# Designing a minibinder for ribosomal protein bL17

A lone phenylalanine stands out among the arginines and lysines of this site on bL17, a large ribosomal subunit protein from Planctomycetota.

Target sequence: MRHRLRGRHLGRTSSHRHALMRNLTRALILTLDQEVAGAAKASGRIRTTLEKAKEVRPYVEKMVTTAVKAKRCSDEANKIACSHARGSDEYKTWRATEAGQIWLKAQANYIHRRRQLFDWLRSKQAVSLLIEKIAPRFEDRPGGYTRVVRIAKRRLADAARLAYLEFVEEPTRLAVESKS

Starting minibinder, 93 residues: MEVKVNLDGFYKEDGYIEIKIGDDNIVRIFLPWKDEVEFLENADDDDIDDILFDMISNALRGGEDPDEDISDEDIKEIVKEVAKKIKEVLKKQ

Folding the sequences together gives this model.
Amino acid sequence: MRHRLRGRHLGRTSSHRHALMRNLTRALILTLDQEVAGAAKASGRIRTTLEKAKEVRPYVEKMVTTAVKAKRCSDEANKIACSHARGSDEYKTWRATEAGQIWLKAQANYIHRRRQLFDWLRSKQAVSLLIEKIAPRFEDRPGGYTRVVRIAKRRLADAARLAYLEFVEEPTRLAVESKS
Amino acid sequence: MEVKVNLDGFYKEDGYIEIKIGDDNIVRIFLPWKDEVEFLENADDDDIDDILFDMISNALRGGEDPDEDISDEDIKEIVKEVAKKIKEVLKKQ
């Protein structure tokens, strides 16, 4: 039992796998915001090995699902939020009402999901982008937010097969309602 | 190619590493040391390089194919320099 002769890299350690998931997912999200990513153009995809792309994909999908839920909670809270300054007597009185209590539950659910995303991503910028820019694109989609696209070899055979991990069809950001 | 690695942000809660390449390219990779320290202290060099390669290549090139200005070999050199600096910082703790 203790004399196993298999190499250390036959499988990833849990720590390595978590680092891979977190870092590649952040990289993918940040390609969508040129202000956060610097001068690089946002493309909605990253380039990595085929194996890594396949392994990270379900992690990205889980985060998109959670971000969609967070966005829904935020939208619910915003529909019933008061305009009173926090800490004012008017706010304290409003909080005791039924509307205030419903708002508190929606806000707590939003904060919980936002914190869960932060625990996974460890980037406030990536969490905000995911909830505010990415999640609305997929609110009505039951899954399949990403795809893995293999990159054809152009040179001598390499040990690593390459792929893109990308968000599927970007919702049309210019899709304003056409006049009938 | 000239590579400068700034670790001032490494210990912050939203920890990052700032990499300056030549005169004009400055990128940040987010590597919050508090959440990554167990990996970074215990992983072998190949595992650390593996993570850094993807992070740095995508920060510099996004999802674009390699081009003549920044090749995969160039990125491997940057990875070695960044990994060296991270290990120096971790040893001093």
């Amino acid at each position: 039992m203790r004399h196993r002769l298999r190499g250390r890299h036959l499988g990833r350690t849990s720590s390595h796998r978590h680092a891979l998931m977190r870092n590649l997912t952040r990289a993918l999200i940040l390609t969508l915001d040129q202000e956060v990513a610097g001068a690089a153009k946002a493309s909605g995809r990253i380039r990595t090995t085929l194996e890594k792309a396949k392994e990270v994909r379900p992690y990205v999908e889980k985060m998109v699902t959670t971000a969609v839920k967070a966005k829904r909670c935020s939208d619910e809270a915003n529909k019933i939020a008061c305009s009173h300054a926090r800490g004012s007597d008017e706010y304290k009185t409003w909080r005791a009402t039924e509307a205030g209590q419903i708002w508190l539950k929606a806000q707590a659910n939003y904060i919980h999901r936002r914190r869960q995303l932060f625990d996974w991503l460890r980037s406030k910028q990536a969490v905000s982008l995911l909830i505010e820019k990415i999640a609305p694109r997929f609110e009505d989609r039951p899954g399949g937010y990403t795809r893995v696209v293999r990159i054809a070899k152009r040179r001598l055979a390499d040990a690593a097969r390459l792929a893109y991990l990308e968000f599927v069809e970007e919702p049309t950001r210019l899709a304003v309602e056409s006049k009938s | 190619m000239e590579v400068k690695v700034n670790l001032d942000g490494f210990y912050k809660e939203d920890g990052y590493i700032e990499i300056k390449i030549g005169d004009d390219n400055i990128v940040r990779i987010f590597l919050p040391w508090k959440d990554e320290v167990e990996f970074l202290e215990n992983a072998d060099d190949d595992d650390i390089d593996d993570i850094l390669f993807d992070m740095i290549s995508n920060a510099l090139r996004g999802g674009e194919d390699p081009d003549e200005d920044i090749s995969d070999e160039d990125i491997k050199e940057i990875v070695k320099e960044v990994a060296k600096k991270i290990k120096e910082v971790l040893k001093k703790q």

All structures and effects on binding described here come from computation, not experiment. Each variant is made from the baseline, the best design so far, and compared with it. Edited residues always belong to the binder.

## Helix 2 and its surroundings

Problem: What follows from changing loop residue Leu31 to Glu and helix 2 residue Asp50 to Asn?

Solution: The pair is predicted to destabilize the complex. Leu31 only grazes the target, whereas Asp50 hydrogen-bonds to target His16 and forms a salt bridge with Lys52. Losing that charge may matter, but the variant cannot be placed reliably.

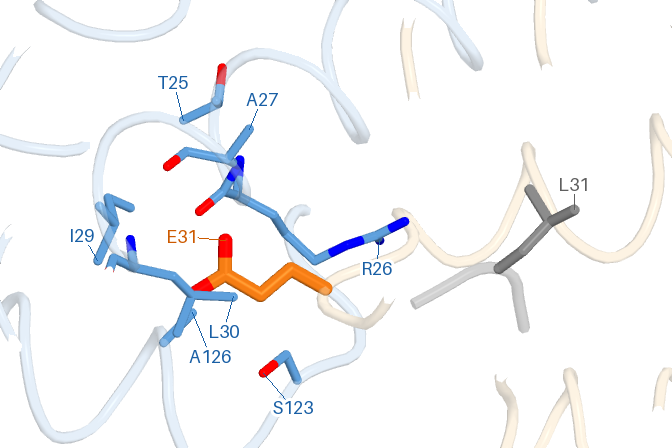
Leu31 to Glu, overlaid on the earlier pose near target Arg26 and Leu30, with the old side chain gray, the new orange and target residues blue. Here and below, any dashes link polar atoms that lie close in one sampled model; the text follows the consensus of the predictions, so the two can differ.

Problem: How does Asp72 to Ser, in helix 3, fare?

Solution: The modelled interaction gets weaker, and the binder's placement becomes uncertain. Asp72 merely brushes target Arg47, so any contribution may come from longer-range charge attraction.

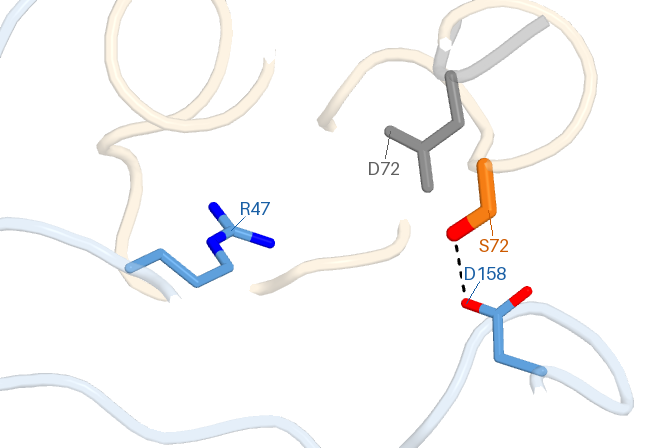
Asp72 to Ser, with target Arg47 and Asp158.

Problem: What about Phe39 to Arg in helix 1, with Gly63 to Ala in a loop?

Solution: By the model, this variant is less likely to bind. Phe39 rests against target Ser15, His16 and Ala19, and the Gly63 backbone hydrogen-bonds to target Arg45. No dependable arrangement emerges afterward; added positive charge or a less flexible loop could be responsible.

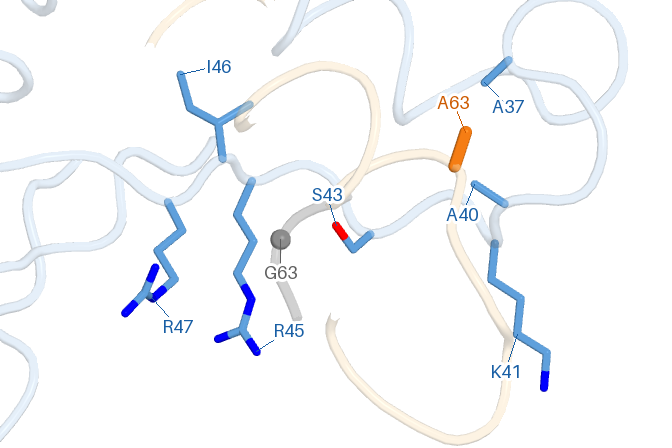
Gly63 to Ala, overlaid on the earlier pose near target Ser43 and Arg45.

Problem: Within helix 2, what do Met55 to Leu and Asn58 to Tyr do?

Solution: They weaken the modelled interaction and leave its geometry unresolved. Met55 lies against target Asn23, while Asn58 touches target Ile46 and hydrogen-bonds to the Arg47 backbone. A bulky ring may be unable to replace that small amide.

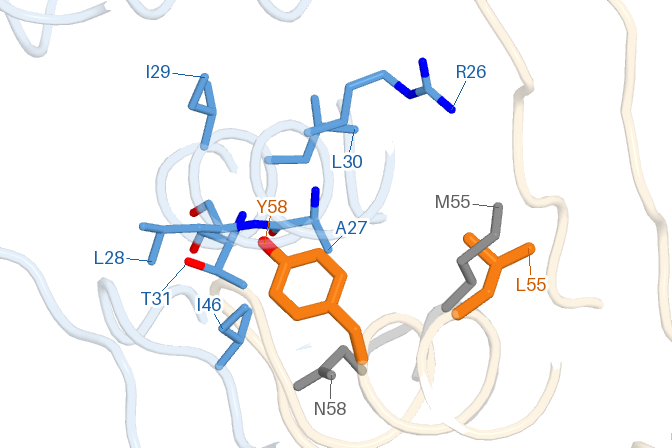
Asn58 to Tyr and Met55 to Leu, overlaid on the earlier pose near target Ala27 and Ile46.

## Helix 1 and strand 3

Problem: What happens on changing Asp35 to Tyr in helix 1?

Solution: The edit is predicted to stabilize the complex and joins the baseline. Asp35 forms a salt bridge with target Arg122. Tyrosine gives that up, but still packs against Arg122 and also reaches target Phe118. The ring's broader contact apparently outweighs the lost charge pair.

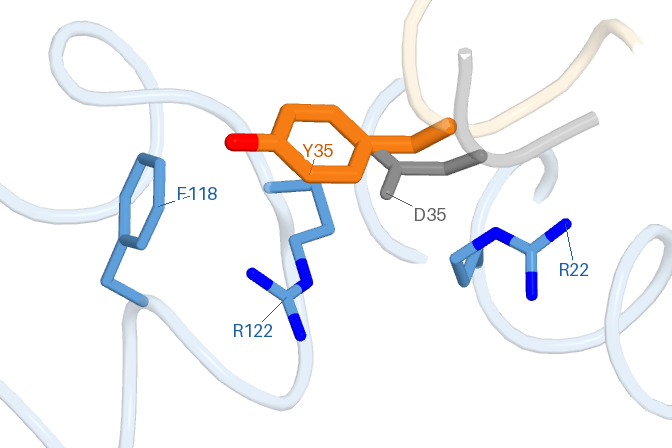
Asp35 to Tyr, with target Phe118 and Arg122.

Problem: How do Phe30 to Pro in strand 3 and Gly62 to Leu in a loop compare with the baseline?

Solution: The modelled interaction gets stronger, and both are carried forward. Phe30 contacts target Leu30 and Val36; the compact proline sits against Arg26 and Leu30. Position 62 only skims the target either way, which suggests proline matters more, though the pairing cannot establish that.

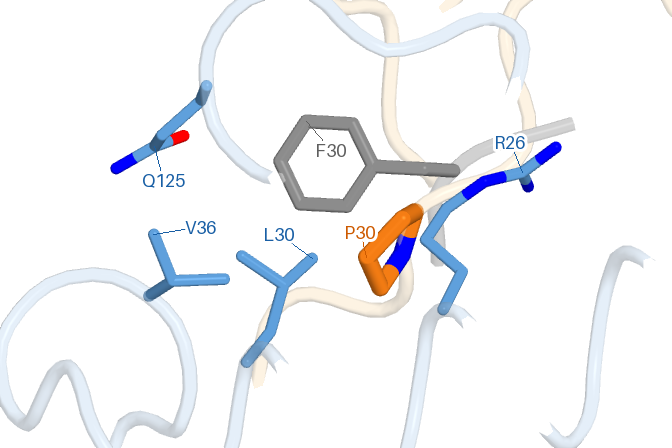
Phe30 to Pro, with target Arg26, Leu30 and Val36.

## The helices and the target's basic surface

Problem: What comes of Asp50 to Glu and Asn58 to Phe, both in helix 2?

Solution: Binding becomes far less likely, by the model, with no trustworthy placement. Glutamate keeps the charge but may be too long for Asp50's fit with target His16 and Lys52. Phenylalanine cannot make Asn58's hydrogen bond to the target Arg47 backbone.

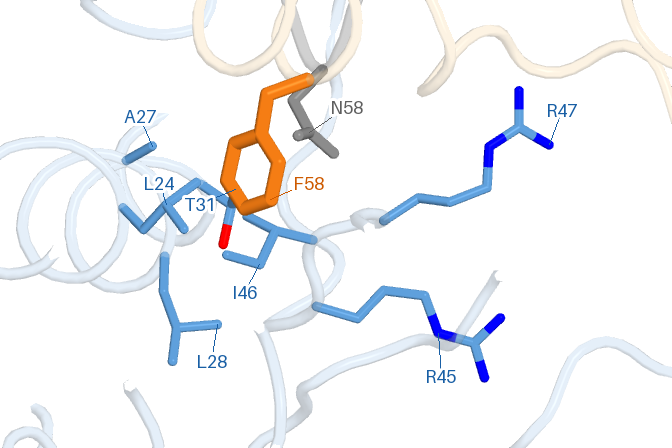
Asn58 to Phe, overlaid on the earlier pose near target Ile46 and Arg47.

Problem: What is the effect of Ile48 to Lys, in the same helix?

Solution: It is predicted to destabilize the complex greatly. Neither residue keeps in contact with the target, yet the binder shifts. Direct contacts do not explain this; perhaps lysine disturbs the binder's own hydrophobic packing.

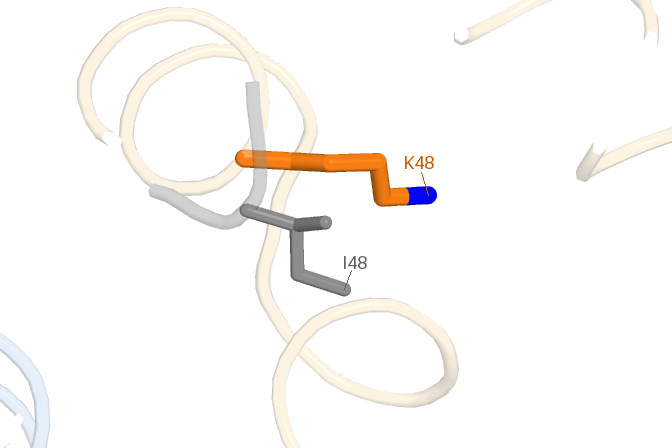
Ile48 to Lys, with no target residue near enough to draw.

Problem: How does Glu36 to Arg in helix 1 fare alongside Asp69 to Asn in a loop?

Solution: The modelled interaction gets much weaker, and no clear binding mode remains. Glu36 forms salt bridges with target Arg22 and Arg26, which would probably repel an arginine. Asp69 only grazes target Arg47, though its charge is lost too.

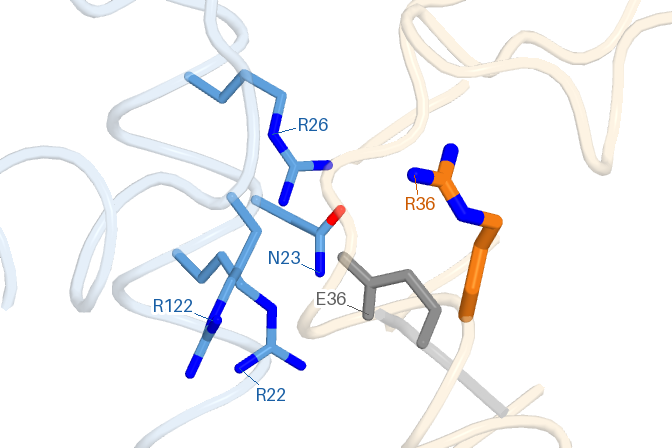
Glu36 to Arg, overlaid on the earlier pose near target Arg22 and Arg26.

Problem: And Asp50 to Thr in helix 2, with Asp69 to Trp in the loop?

Solution: A large destabilization is predicted, with the binder's position in doubt. Threonine cannot keep Asp50's salt bridge to target Lys52 and may lose the bond to His16. Tryptophan adds bulk near target Arg47, so either edit could contribute.

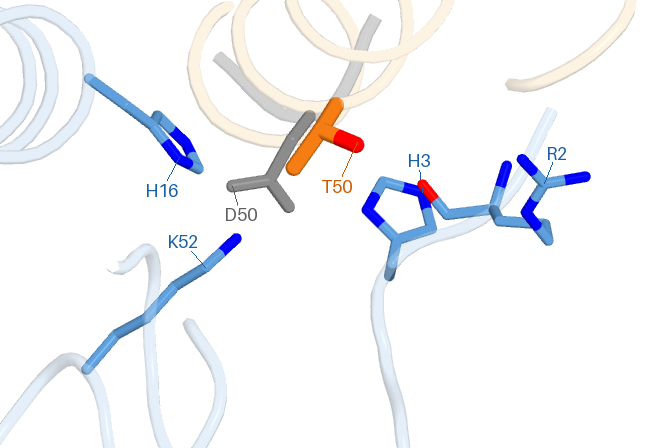
Asp50 to Thr, overlaid on the earlier pose near target His16 and Lys52.

Problem: What does Lys76 to Gln do in helix 3?

Solution: The variant is far less likely to bind, by the model, and lacks a reliable placement. Lys76 has no lasting contact with the target, so the contacts leave this unexplained.

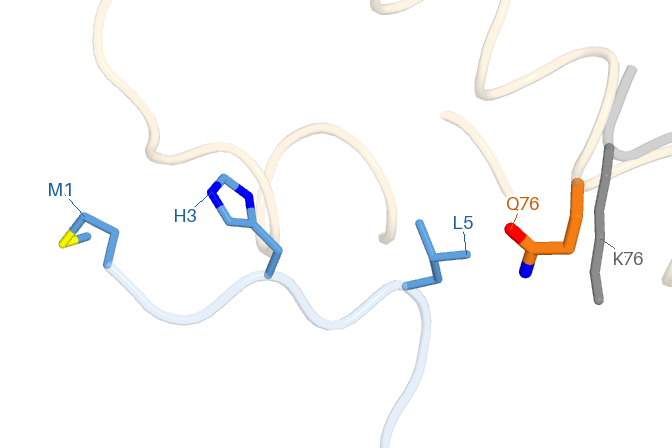
Lys76 to Gln, with target Met1, His3 and Leu5.

Problem: What results from Arg28 to Phe in strand 3 and Arg61 to Glu in helix 2?

Solution: The modelled interaction weakens sharply. Arg28 has no persistent partner, while the Arg61 backbone hydrogen-bonds to target Lys41. That bond disappears as the binder moves, leaving Phe28 and Glu61 just brushing target Ala37 and Arg47, respectively. New contacts with target Arg122 and Arg155 apparently do not compensate. Making the binder more negative is thus no guarantee against this basic surface.

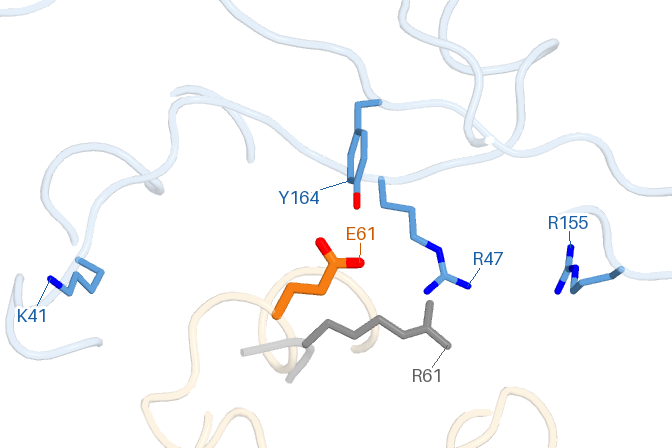
Arg61 to Glu, with target Lys41 and Arg47.

Problem: What about Phe39 to Trp in helix 1, with Phe53 to Arg in helix 2?

Solution: The pair is predicted to stabilize the complex and enters the baseline. Trp39 keeps target Ala19 but loses phenylalanine's packing with Ser15 and His16. Position 53, previously without a stable partner, now lies against target Arg155 despite their like charges. Elsewhere, binder Asp14 bonds to the target Gln125 backbone and binder Asp72 meets Arg155. Neither edit can be credited alone.

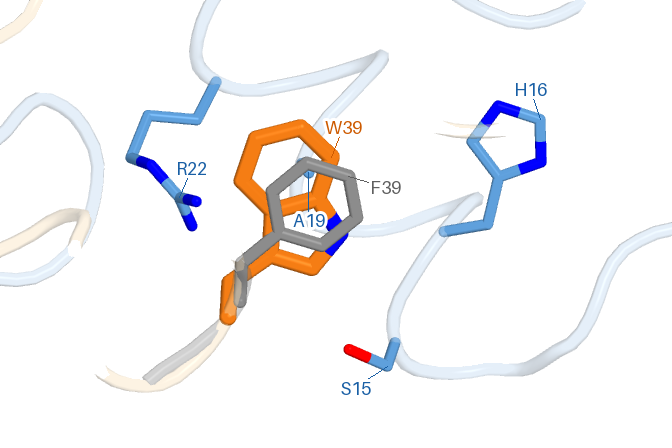
Phe39 to Trp, with target Ser15, His16 and Ala19.

Problem: How do Asn58 to Lys and Arg61 to Gly, late in helix 2, fare?

Solution: The model makes binding much less likely and settles on no firm arrangement. Both original residues pack against target Arg47, and Asn58 bonds to its backbone. Lysine may be repelled there, while glycine removes packing and may loosen the helix.

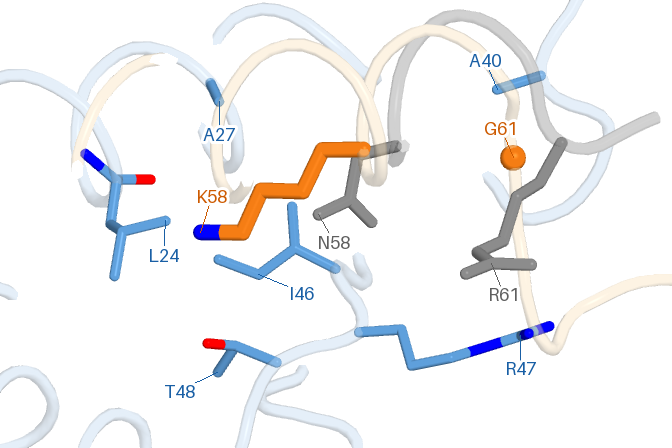
Asn58 to Lys and Arg61 to Gly, overlaid on the earlier pose near target Ile46 and Arg47.

## Strand 3, helix 1 and the loops

Problem: What follows from Val27 to Lys in strand 3, with the reversions Arg53 to Phe and Leu62 to Gly?

Solution: The modelled interaction strengthens, and all three are kept. Where valine only skims target Gly38, the longer Lys27 hydrogen-bonds to the target Val36 backbone. Phe53 removes the like-charge encounter with target Arg155, and the Gly62 backbone bonds to target Ser43.

The binder also shifts: its Pro30, Glu36 and Gly63 gain hydrogen bonds to target Arg26, Asn23 and Arg45, respectively, while some contacts with Lys124, Gln125 and Arg26 lapse. The edits' separate shares are unknown.

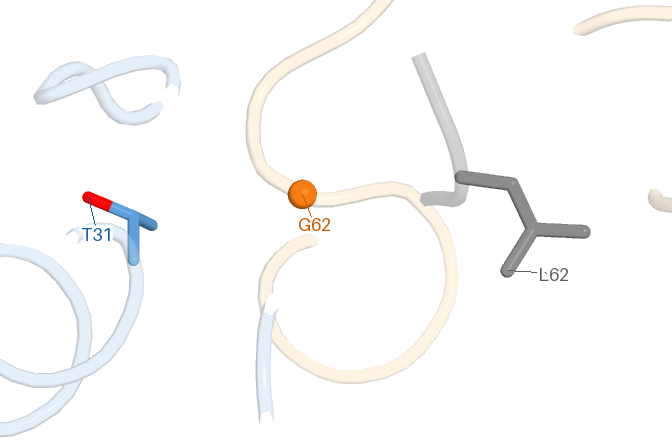
Leu62 to Gly near target Thr31, with the old binder overlaid on the new pose.

Problem: What do Pro32 to Ile in a loop and Glu36 to Asp in helix 1 bring?

Solution: They are predicted to destabilize the complex severely. Ile32 packs against target Arg26 and Arg122, which proline hardly reaches. Asp36 retains the salt bridges to target Arg22 and Arg26 but loses the bond to Asn23. The binder moves, breaking the hydrogen bonds of its Lys27 and Pro30, so reach and loop shape may matter alongside charge.

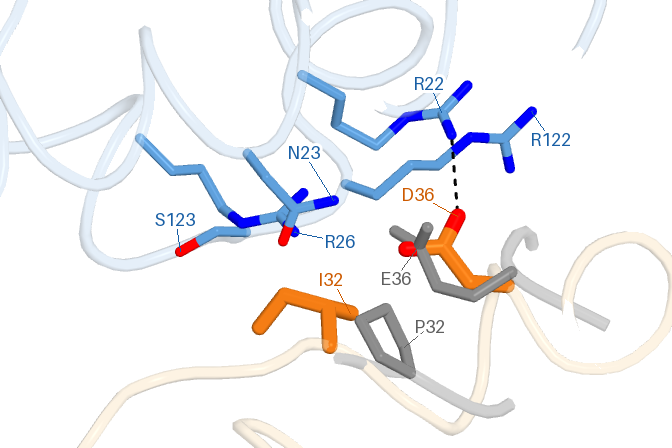
Glu36 to Asp and Pro32 to Ile, with target Arg22, Asn23 and Arg26.

Problem: How do Tyr35 to Glu and Glu36 to Lys in helix 1 fare with Asp65 to Ile in a loop?

Solution: The modelled interaction becomes far weaker, with no credible geometry. The edits remove the ring against target Phe118, reverse the charge facing Arg22 and Arg26, and take away the acid that engages Arg47 and Tyr164. Any of these could contribute.

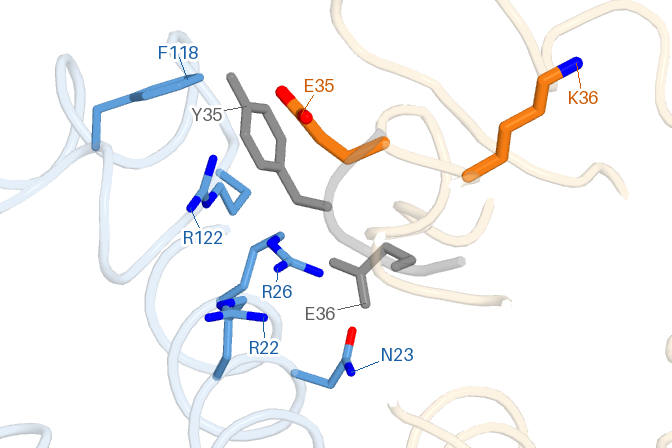
Tyr35 to Glu and Glu36 to Lys, with target Arg22, Arg26 and Phe118.

## What this target wants from a binder

The best design overall: MEVKVNLDGFYKEDGYIEIKIGDDNIKRIPLPWKYEVEWLENADDDDIDDILFDMISNALRGGEDPDEDISDEDIKEIVKEVAKKIKEVLKKQ

It carries Val27 to Lys, Phe30 to Pro, Asp35 to Tyr and Phe39 to Trp. By the model, it is far more likely to bind than the start, and its interface is predicted with confidence.

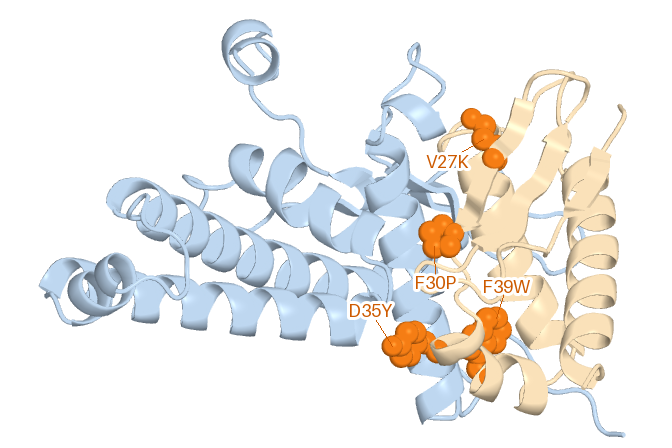
The whole final complex, with the target pale blue, the binder pale orange and side chains differing from the start as orange spheres.

The predictions favor well-placed acids on the binder: Glu36 facing target Arg22 and Arg26, Asp50 and Asp54 facing Lys52, and Asp65 facing Arg47. They also favor tyrosine at position 35 against target Phe118 and Arg122, the only gain traced to a single edit.

Binder Pro30, Trp39, Ile51 and Met55 supply nonpolar packing along the target's helical surface. Lys27 and Asn58 offer polar side chains to the target backbone, while Gly62 and Gly63 bond through their own backbone.

The predictions disfavor positive charge at position 36 and the tested replacements of Asp50, Asn58 and Arg61, although all came with other edits. Ile48, Asp72 and Lys76 are also best retained: despite little or no target contact, the single edit tried at each weakens predicted binding.